# Mutating a minibinder against an Actinoplanes restriction endonuclease

The target is a restriction endonuclease from Actinoplanes.

Target sequence: MNDGYIFYLVGALNREVLAAALTDLTESEVDIGDDGQDDRNWAAPVSCTVTPLIGDLSWHLDIYFTDAVVKTPPTTVAVAFLAARLKTVVAYKEIPLPPSAFWLVDPHGARTRARIYEEDDGYQIDAVERPIAALPLAPVAVIEPWLRS

Starting binder sequence: SLIEIAEEILEAVKNGEPSEETIKEIIELLIKAAEMLPKVELSEEEKEEFEKILKKAEEELEKKYKGSEAHKEIIDWIKYLQKGNIRRIRNQ

Modelled complex:
């Protein structure tokens, strides 16, 4: 069973839109909150913990499913759905390695490989393979072989 | 063991010449460590030792490889390994 998603947002977070989107995606009740928030409903079929980030990525979404979840679409379907509903770029890590390997999906479903480093002073998008209109400052470069290992 | 792999990474960073071959060796060891990490259970002492060795490797890498593209990638790998070890501690 898919036990959740780990996604990263580029841009502002609207929690009401996120909750509605996750509800539509999973057909299940969703709890959203911050890490350490006291009144979380961890028994909800879907829980999403949001954490603000520094740098080129603005939010970390840890989306967790319990056994009560109704639908758990594959990651590639979920990320495209959320990018469209949130009207933002969404990133996810290509599992398992290298840790710098990400995909970015824009609100129109366009997808690119990206090299993203987690540095002490925040996330840095080092390169994208294709230009993304929503990220006009992102450097465009060929992603080298170590991202394919 | 995971500790032995961490020591091999440190040794390669300290004693290897900064070459494409040494970088490849370091990355292969990092891959090994990352693949082993979810499969092993470390004691508290082993976690501390693993993190200490990786911190030393990070420090040596900064001295030797600063400013190279490989430097950023290898540092990112090391931080990933450190976070994985920390997450395993909290989930127990």
């Amino acid at each position: 069973m898919n036990d959740g998603y780990i996604f990263y947002l580029v841009g502002a977070l609207n929690r009401e839109v996120l909750a509605a989107a996750l509800t539509d995606l999973t057909e299940s009740e969703v709890d959203i909150g911050d890490d350490g928030q006291d009144d979380r409903n961890w028994a909800a079929p879907v829980s999403c913990t949001v954490t603000p980030l520094i740098g080129d990525l603005s939010w970390h979404l840890d989306i967790y499913f319990t056994d009560a979840v109704v639908k758990t679409p594959p990651t590639t379907v979920a990320v495209a759905f959320l990018a469209a509903r949130l009207k933002t770029v969404v990133a996810y890590k290509e599992i398992p390695l290298p840790p710098s390997a990400f995909w970015l999906v824009d609100p129109h479903g366009a997808r690119t490989r990206a090299r993203i480093y987690e540095e002490d002073d925040g996330y840095q998008i080092d390169a994208v393979e294709r230009p993304i209109a929503a990220l006009p400052l992102a450097p465009v470069a060929v992603i080298e072989p170590w991202l394919r290992s | 063991s995971l500790i032995e792999i961490a020591e091999e990474i440190l040794e390669a960073v300290k004693n290897g010449e900064p070459s494409e071959e040494t970088i490849k060796e370091i990355i292969e060891l990092l891959i090994k460590a990352a693949e082993m990490l979810p499969k092993v259970e470390l004691s508290e002492e082993e976690k501390e030792e693993f993190e200490k060795i990786l911190k030393k490797a990070e420090e040596e890498l900064e001295k030797k490889y600063k400013g190279s593209e490989a430097h950023k990638e290898i540092i990112d790998w090391i931080k990933y390994l450190q976070k994985g070890n920390i997450r395993r501690i909290r989930n127990q």

Every structure described here, and every gain, loss or lack of change, is estimated by computation rather than measured.

## Step 1: E69R + K72R

What happens when arginine replaces both the binder's loop residue E69 and K72 in helix 4?

Result: Predicted binding is about the same. E69 forms a salt bridge with target R115 and rests on target W146, whereas R69 lies against R115, pairing like charges. R72 keeps the lysine's contacts with target Y117 and D126 and adds a salt bridge to target E119. The loss and gain may cancel. The starting design remains the baseline.

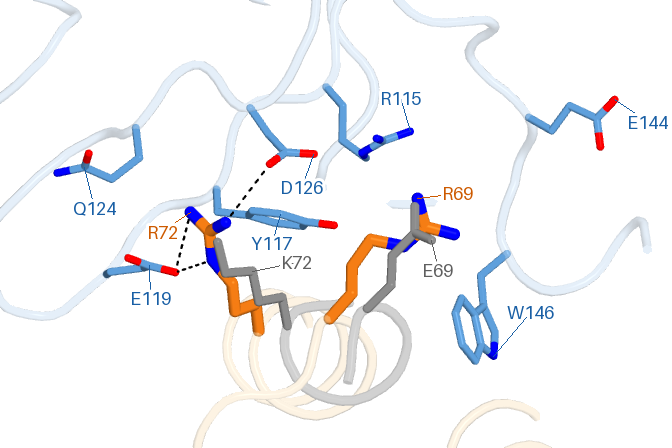
E69R + K72R near target R115, Y117, E119 and D126, with old side chains gray, new ones orange and target residues blue. These views use one predicted model apiece and draw its polar contacts as dashes; some don't hold up in repeat predictions, and the text doesn't count them.

## Step 2: I31V + A34E

How does the binder fare with a smaller residue and an acidic one in helix 2?

Result: The pair is expected to be neutral. I31 only grazes target S149, while V31 settles against target L97. E34 touches L97 just as the alanine does, with no salt bridge for its new charge. Elsewhere, binder D76 loses its hydrogen bond to the backbone of target S100. Neither mutation is kept.

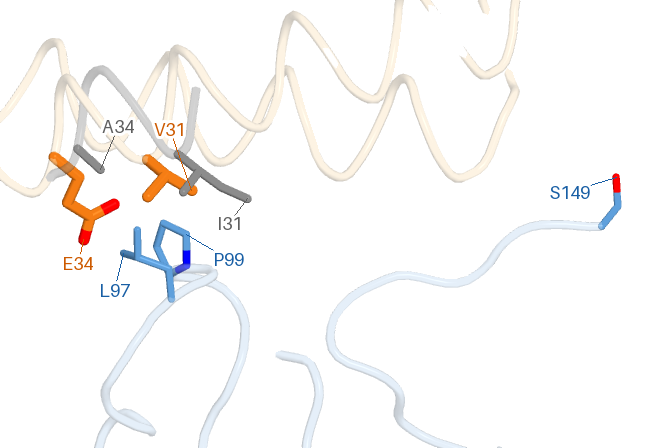
I31V + A34E beside target L97, P99 and S149.

## Step 3: K72V

What follows from putting a short, branched side chain at binder position 72?

Result: The variant is predicted to bind far more weakly. K72 lies along target Y117 and forms a salt bridge with target D126; with valine, the binder cannot be placed reliably. Valine probably lacks both the reach and the charge that lysine and arginine offer here. The baseline keeps K72.

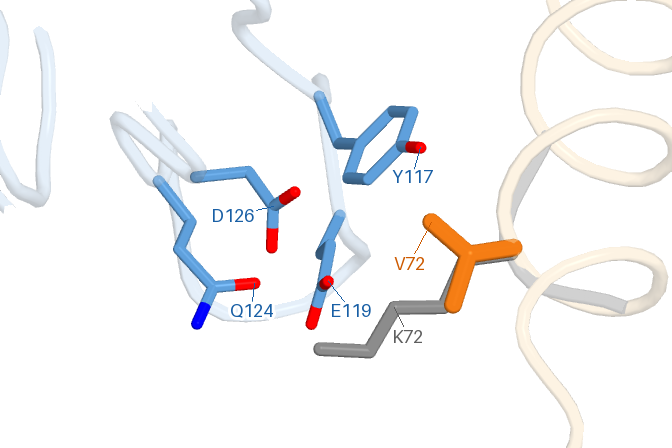
K72V laid onto the baseline's pose, near target Y117, E119 and D126.

## Step 4: W77Y + N85V

What is the effect of a smaller aromatic ring in binder helix 4, together with a valine in the following loop?

Result: Together they are expected to hurt greatly. W77 covers target L97, P98 and P99, while N85 has no lasting contact with the target. The variant's binding position is uncertain. A smaller ring could cover less surface, or valine could alter the loop, but this step cannot separate the two. Both are dropped.

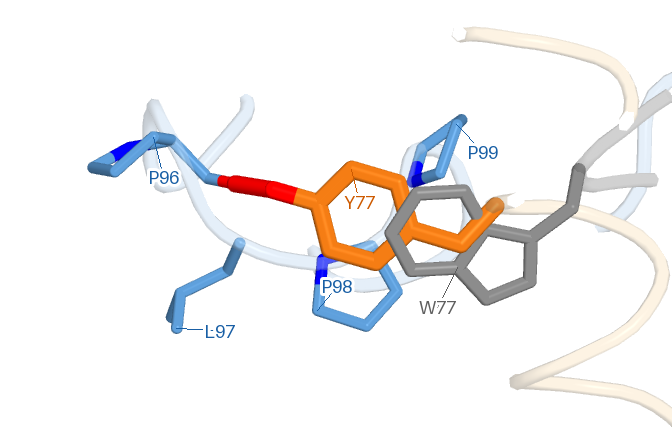
W77Y alongside target P96, L97, P98 and P99.

## Step 5: K72L + E73N

What if two neighboring residues in binder helix 4 become uncharged?

Result: This design is predicted to bind much more weakly. In the baseline, K72 pairs with target D126, and E73 hydrogen-bonds to target S100 and Y117 while leaning on target W146. No dependable complex emerges for the variant. Losing the charge at 72 could suffice, judging by step 3, so the share of E73N is unknown. The baseline stands.

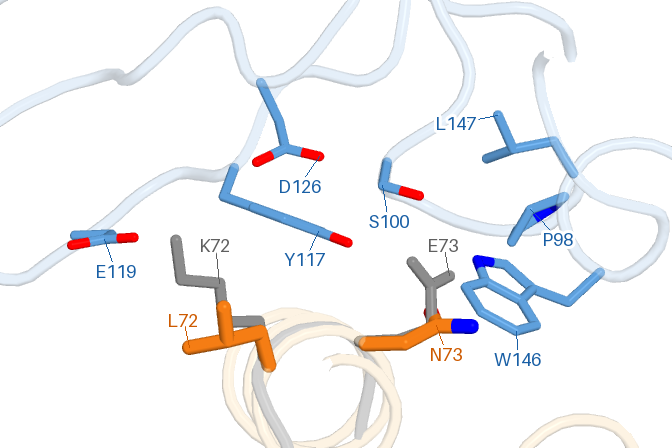
K72L + E73N superimposed on the baseline's pose, with target S100, Y117, D126 and W146.

## Step 6: D76F + W77K

How does binder helix 4 respond to an aromatic ring at 76 and a positive charge at 77?

Result: The combination is expected to hurt severely. D76 hydrogen-bonds to the backbone of target S100 and E118, which a phenylalanine side chain cannot do. Lysine also seems a poor match for the nonpolar target patch under W77. Either could be responsible, and the model is too uncertain to show new contacts. Neither carries forward.

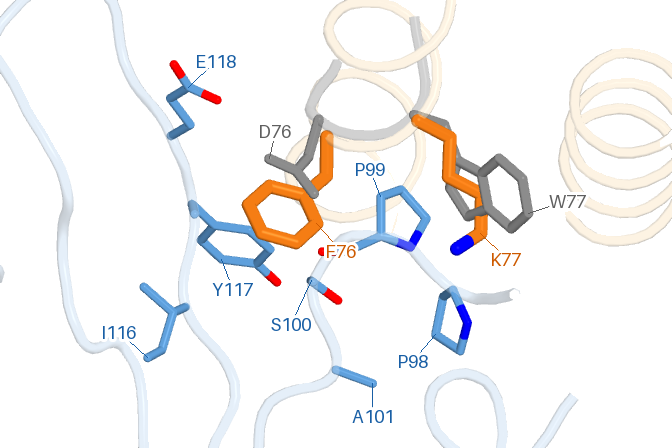
D76F + W77K laid onto the baseline's pose, near target P98, P99, S100 and E118.

## Step 7: E69H + K79Y

What comes of placing rings at the binder's loop position 69 and helix 4 position 79?

Result: The binder is predicted to bind far more weakly. E69 and K79 form salt bridges with target R115 and D120, respectively, and their replacements yield no trustworthy arrangement. Since step 1 tolerates losing the E69 bridge, K79Y is the likelier cause, though it is not tested alone. The baseline is unchanged.

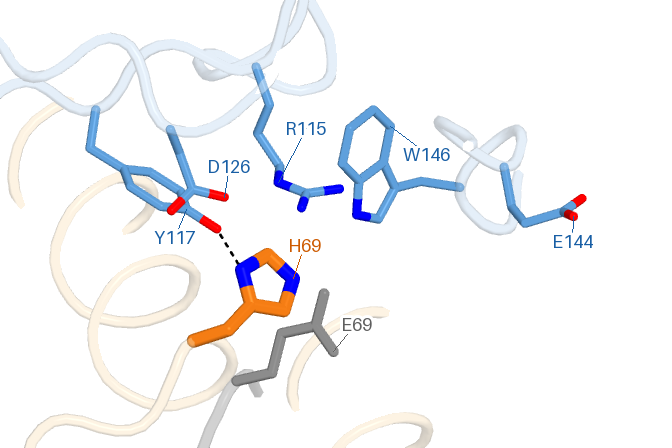
E69H with target R115, E144 and W146.

## Step 8: W77K

What does lysine at binder position 77 do by itself?

Result: It is expected to hurt greatly. The tryptophan's fit against target L97, P98 and P99 gives way to an ill-defined complex. Leucine and proline present hydrocarbon surfaces, which probably suit a broad aromatic face much better than a flexible, charged chain. This mutation alone could account for step 6. W77 stays.

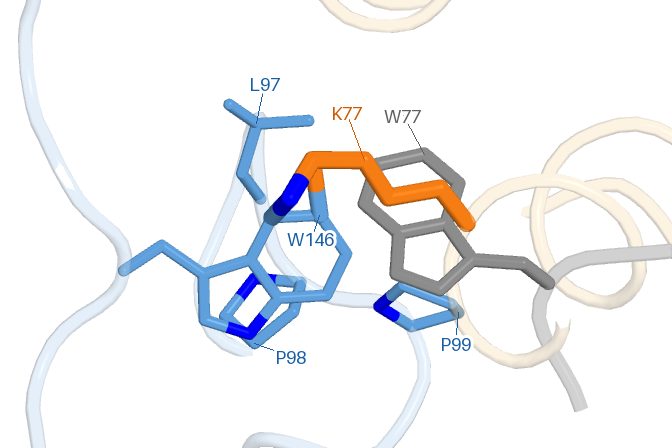
W77K next to target L97, P98, P99 and W146.

## Step 9: E73M + Y80M

How do methionines at positions 73 and 80 of binder helix 4 perform?

Result: The pair is predicted to bind much more weakly, and no reliable placement is found. Methionine cannot reproduce the hydrogen bonds from E73 to target S100 and Y117, nor the flat ring that Y80 sets against target L97 and P99. Hydrophobicity alone seems insufficient at one or both sites. Both mutations are discarded.

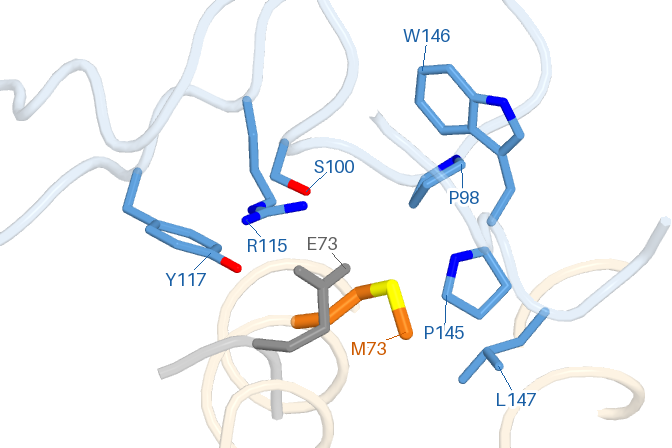
E73M among target S100, Y117 and W146.

## Step 10: I31V + D76N

What happens when valine at binder position 31 accompanies an amide at 76?

Result: Little change in binding is predicted. V31 trades a faint contact with target S149 for faint ones with target L97 and L147. N76 still rests on target Y117 and bonds to the backbone of target E118, though the bond to target S100 goes. A negative charge at 76 therefore appears dispensable. The starting design is still the baseline.

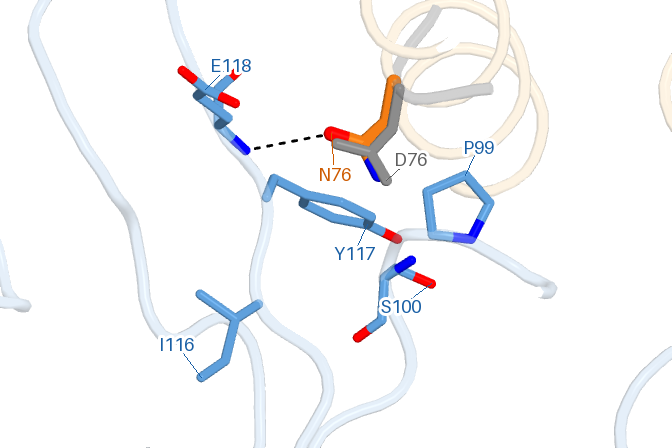
D76N near target S100, Y117 and E118.

## Step 11: Y80N

How does a small polar residue compare with tyrosine at binder position 80?

Result: The variant is predicted to bind more weakly. Y80 lies against target L97 and P99, whereas the complex with N80 is too uncertain to assign contacts. Asparagine is probably too short and polar to cover that patch. The baseline retains Y80.

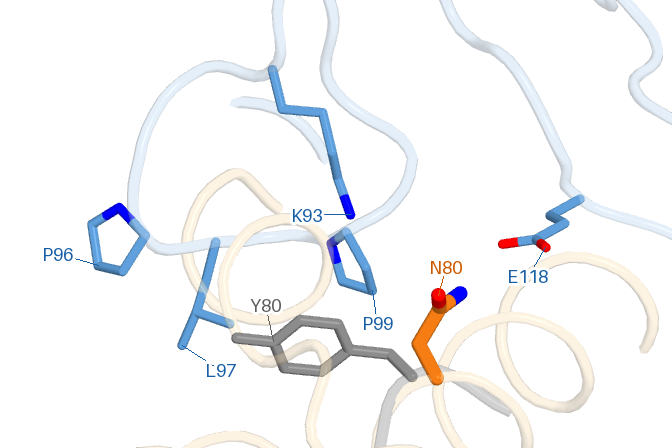
Y80N overlaid on the baseline's pose, beside target P96, L97 and P99.

## Step 12: D76E

What if the acid at binder position 76 grows by one carbon?

Result: The mutation is expected to hurt severely. D76 fits against target Y117 while bonding to the target backbone, but E76 leaves the binder without a well-defined position. The charge is the same, so length is the likely problem, consistent with the tolerance for similarly sized asparagine. D76 stays.

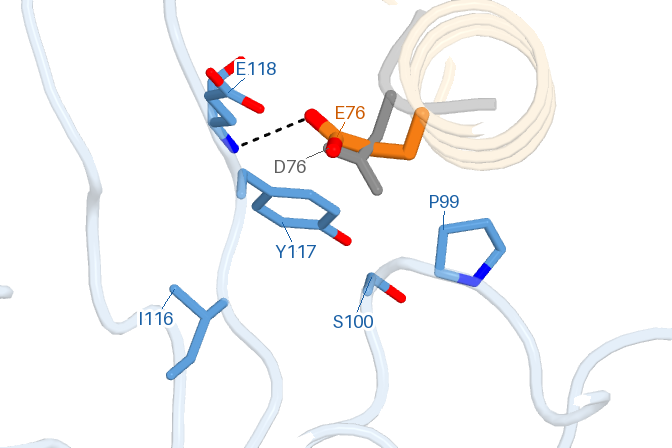
D76E with target S100, I116, Y117 and E118.

## Step 13: I31H

What does histidine do at position 31 of binder helix 2?

Result: The design is predicted to bind more tightly. Where I31 only brushes target S149, H31 sits against target L97. Its ring may extend the cover that binder W77 and Y80 give this leucine. Valine also reaches L97 in step 2 without a net gain, so contact alone is an incomplete explanation. I31H joins the baseline.

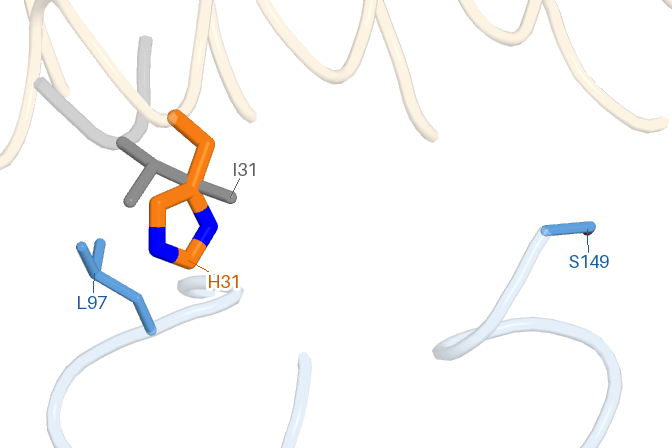
I31H beside target L97 and S149.

## Step 14: A70G + H71Y

What is the effect of glycine and tyrosine at the start of binder helix 4?

Result: The pair is expected to help. A70 touches target W146, but neither G70 nor Y71 contacts the target consistently, nor does the original H71. The binder shifts: its K72 switches salt bridges from target D126 to E119, and its H31 leaves target L97. These contacts do not clearly explain the gain, and neither mutation can be credited alone. Both enter the baseline.

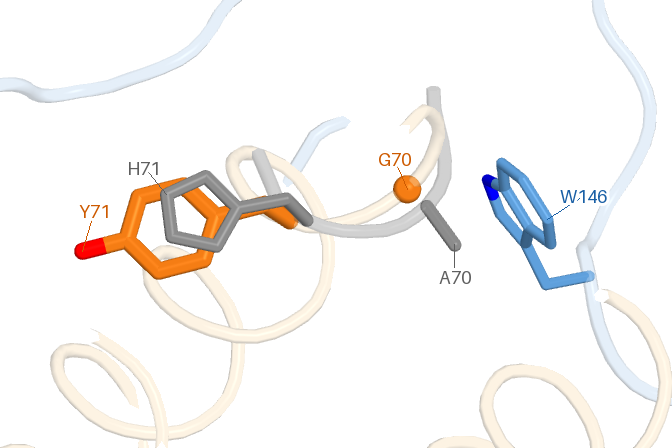
A70G + H71Y shown with target W146.

## Step 15: A34G + Y80F

What follows from removing a methyl group in binder helix 2 and a hydroxyl in helix 4?

Result: This variant is predicted to bind more tightly. F80 keeps the tyrosine's contacts with target L97 and P99, suggesting that the ring is what matters, while G34 only skims L97, which the alanine rests against. The binder shifts again, returning its H31 to L97 and bringing its I89 against target K93 and I95, although its D76 loses the bond to target S100. The added packing may explain the gain, which belongs to the pair. Both mutations are carried forward.

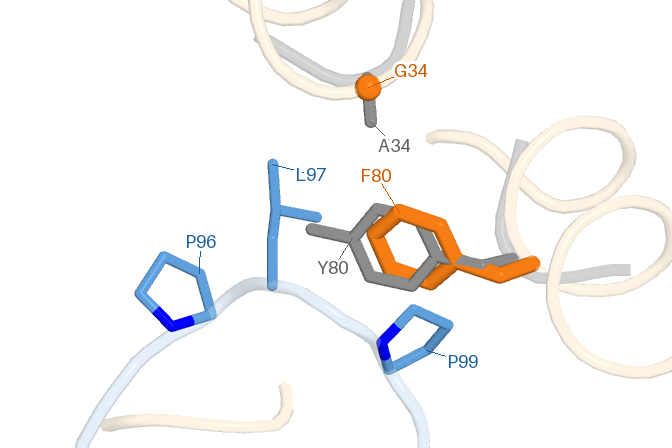
A34G + Y80F near target P96, L97 and P99.

## Step 16: D76S

How does a shorter polar side chain fare at binder position 76?

Result: It is expected to hurt. D76 rests on target Y117 and bonds to the backbone of target E118, whereas S76 makes only glancing contact with target P99, S100 and Y117. Serine is probably too short. Binder I89 also leaves target I95, and new contacts, including those of binder N91 with target I6 and T75, do not appear to compensate. The baseline keeps D76.

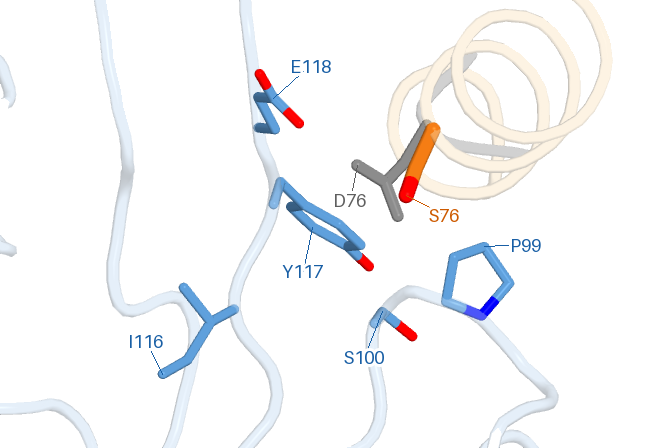
D76S among target P99, S100, Y117 and E118.

## Step 17: E28R + W77Y

What happens when a charge reversal in binder helix 2 accompanies tyrosine at 77?

Result: Predicted binding is essentially unchanged. Position 28 has no stable target contact before or after, and Y77 covers target L97, P98 and P99 as tryptophan does, though binder I89 loses touch with target I95. Tyrosine thus seems acceptable here, so the loss in step 4 may reflect N85V or the earlier baseline. Neither mutation is adopted.

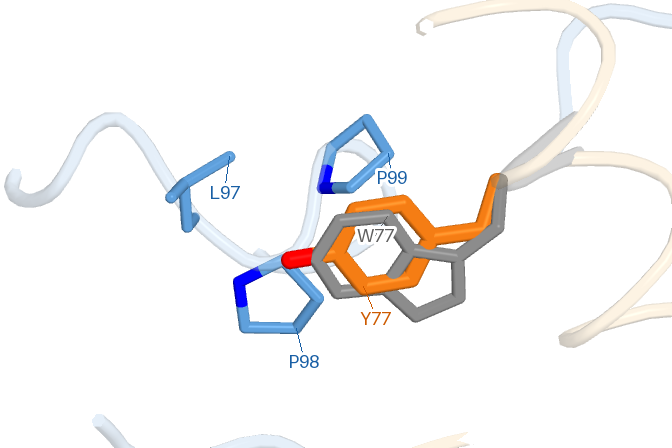
W77Y against target L97, P98 and P99.

## The final design and what the target wants

The best design carries I31H + A34G + A70G + H71Y + Y80F and is predicted to bind far more tightly than the start.

Final binder sequence: SLIEIAEEILEAVKNGEPSEETIKEIIELLHKAGEMLPKVELSEEEKEEFEKILKKAEEELEKKYKGSEGYKEIIDWIKFLQKGNIRRIRNQ

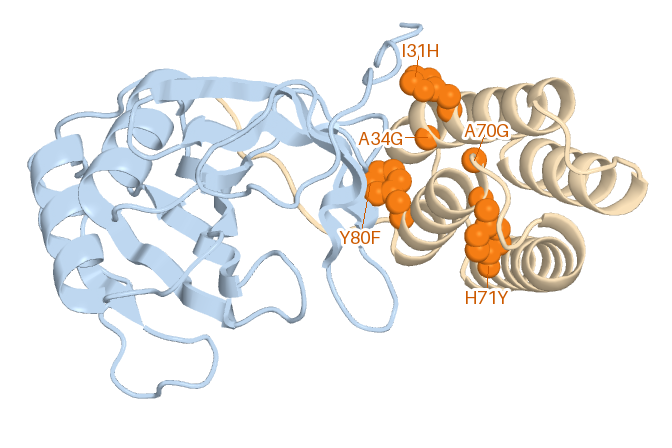
The whole final complex, with the target pale blue, the binder pale orange and side chains that differ from the start as orange spheres.

The predictions favor aromatic rings over the target's L97, P98 and P99 loop: tryptophan at binder position 77 (or tyrosine, in the final background), phenylalanine or tyrosine at 80, and histidine at 31. They disfavor lysine at 77 and asparagine at 80.

Around target Y117, they favor a long, positive side chain at binder position 72 and an aspartate-sized hydrogen bonder at 76. Valine at 72 is best avoided, as are the longer glutamate and shorter serine at 76. Binder E73, which bonds to target S100 and Y117, and binder K79, which pairs with target D120, look worth keeping, although each is changed only alongside another mutation.

The final model also pairs binder K83 with target E118 and engages the binder's tail: I89 lies along target K93 to P96, R90 forms salt bridges with target D3 and D62, and N91 and Q92 hydrogen-bond to target D3 and T75, respectively. No step tests these positions, so the best-supported predicted preferences remain rings over the leucine and prolines, a long positive residue at 72 and a closely sized polar residue at 76.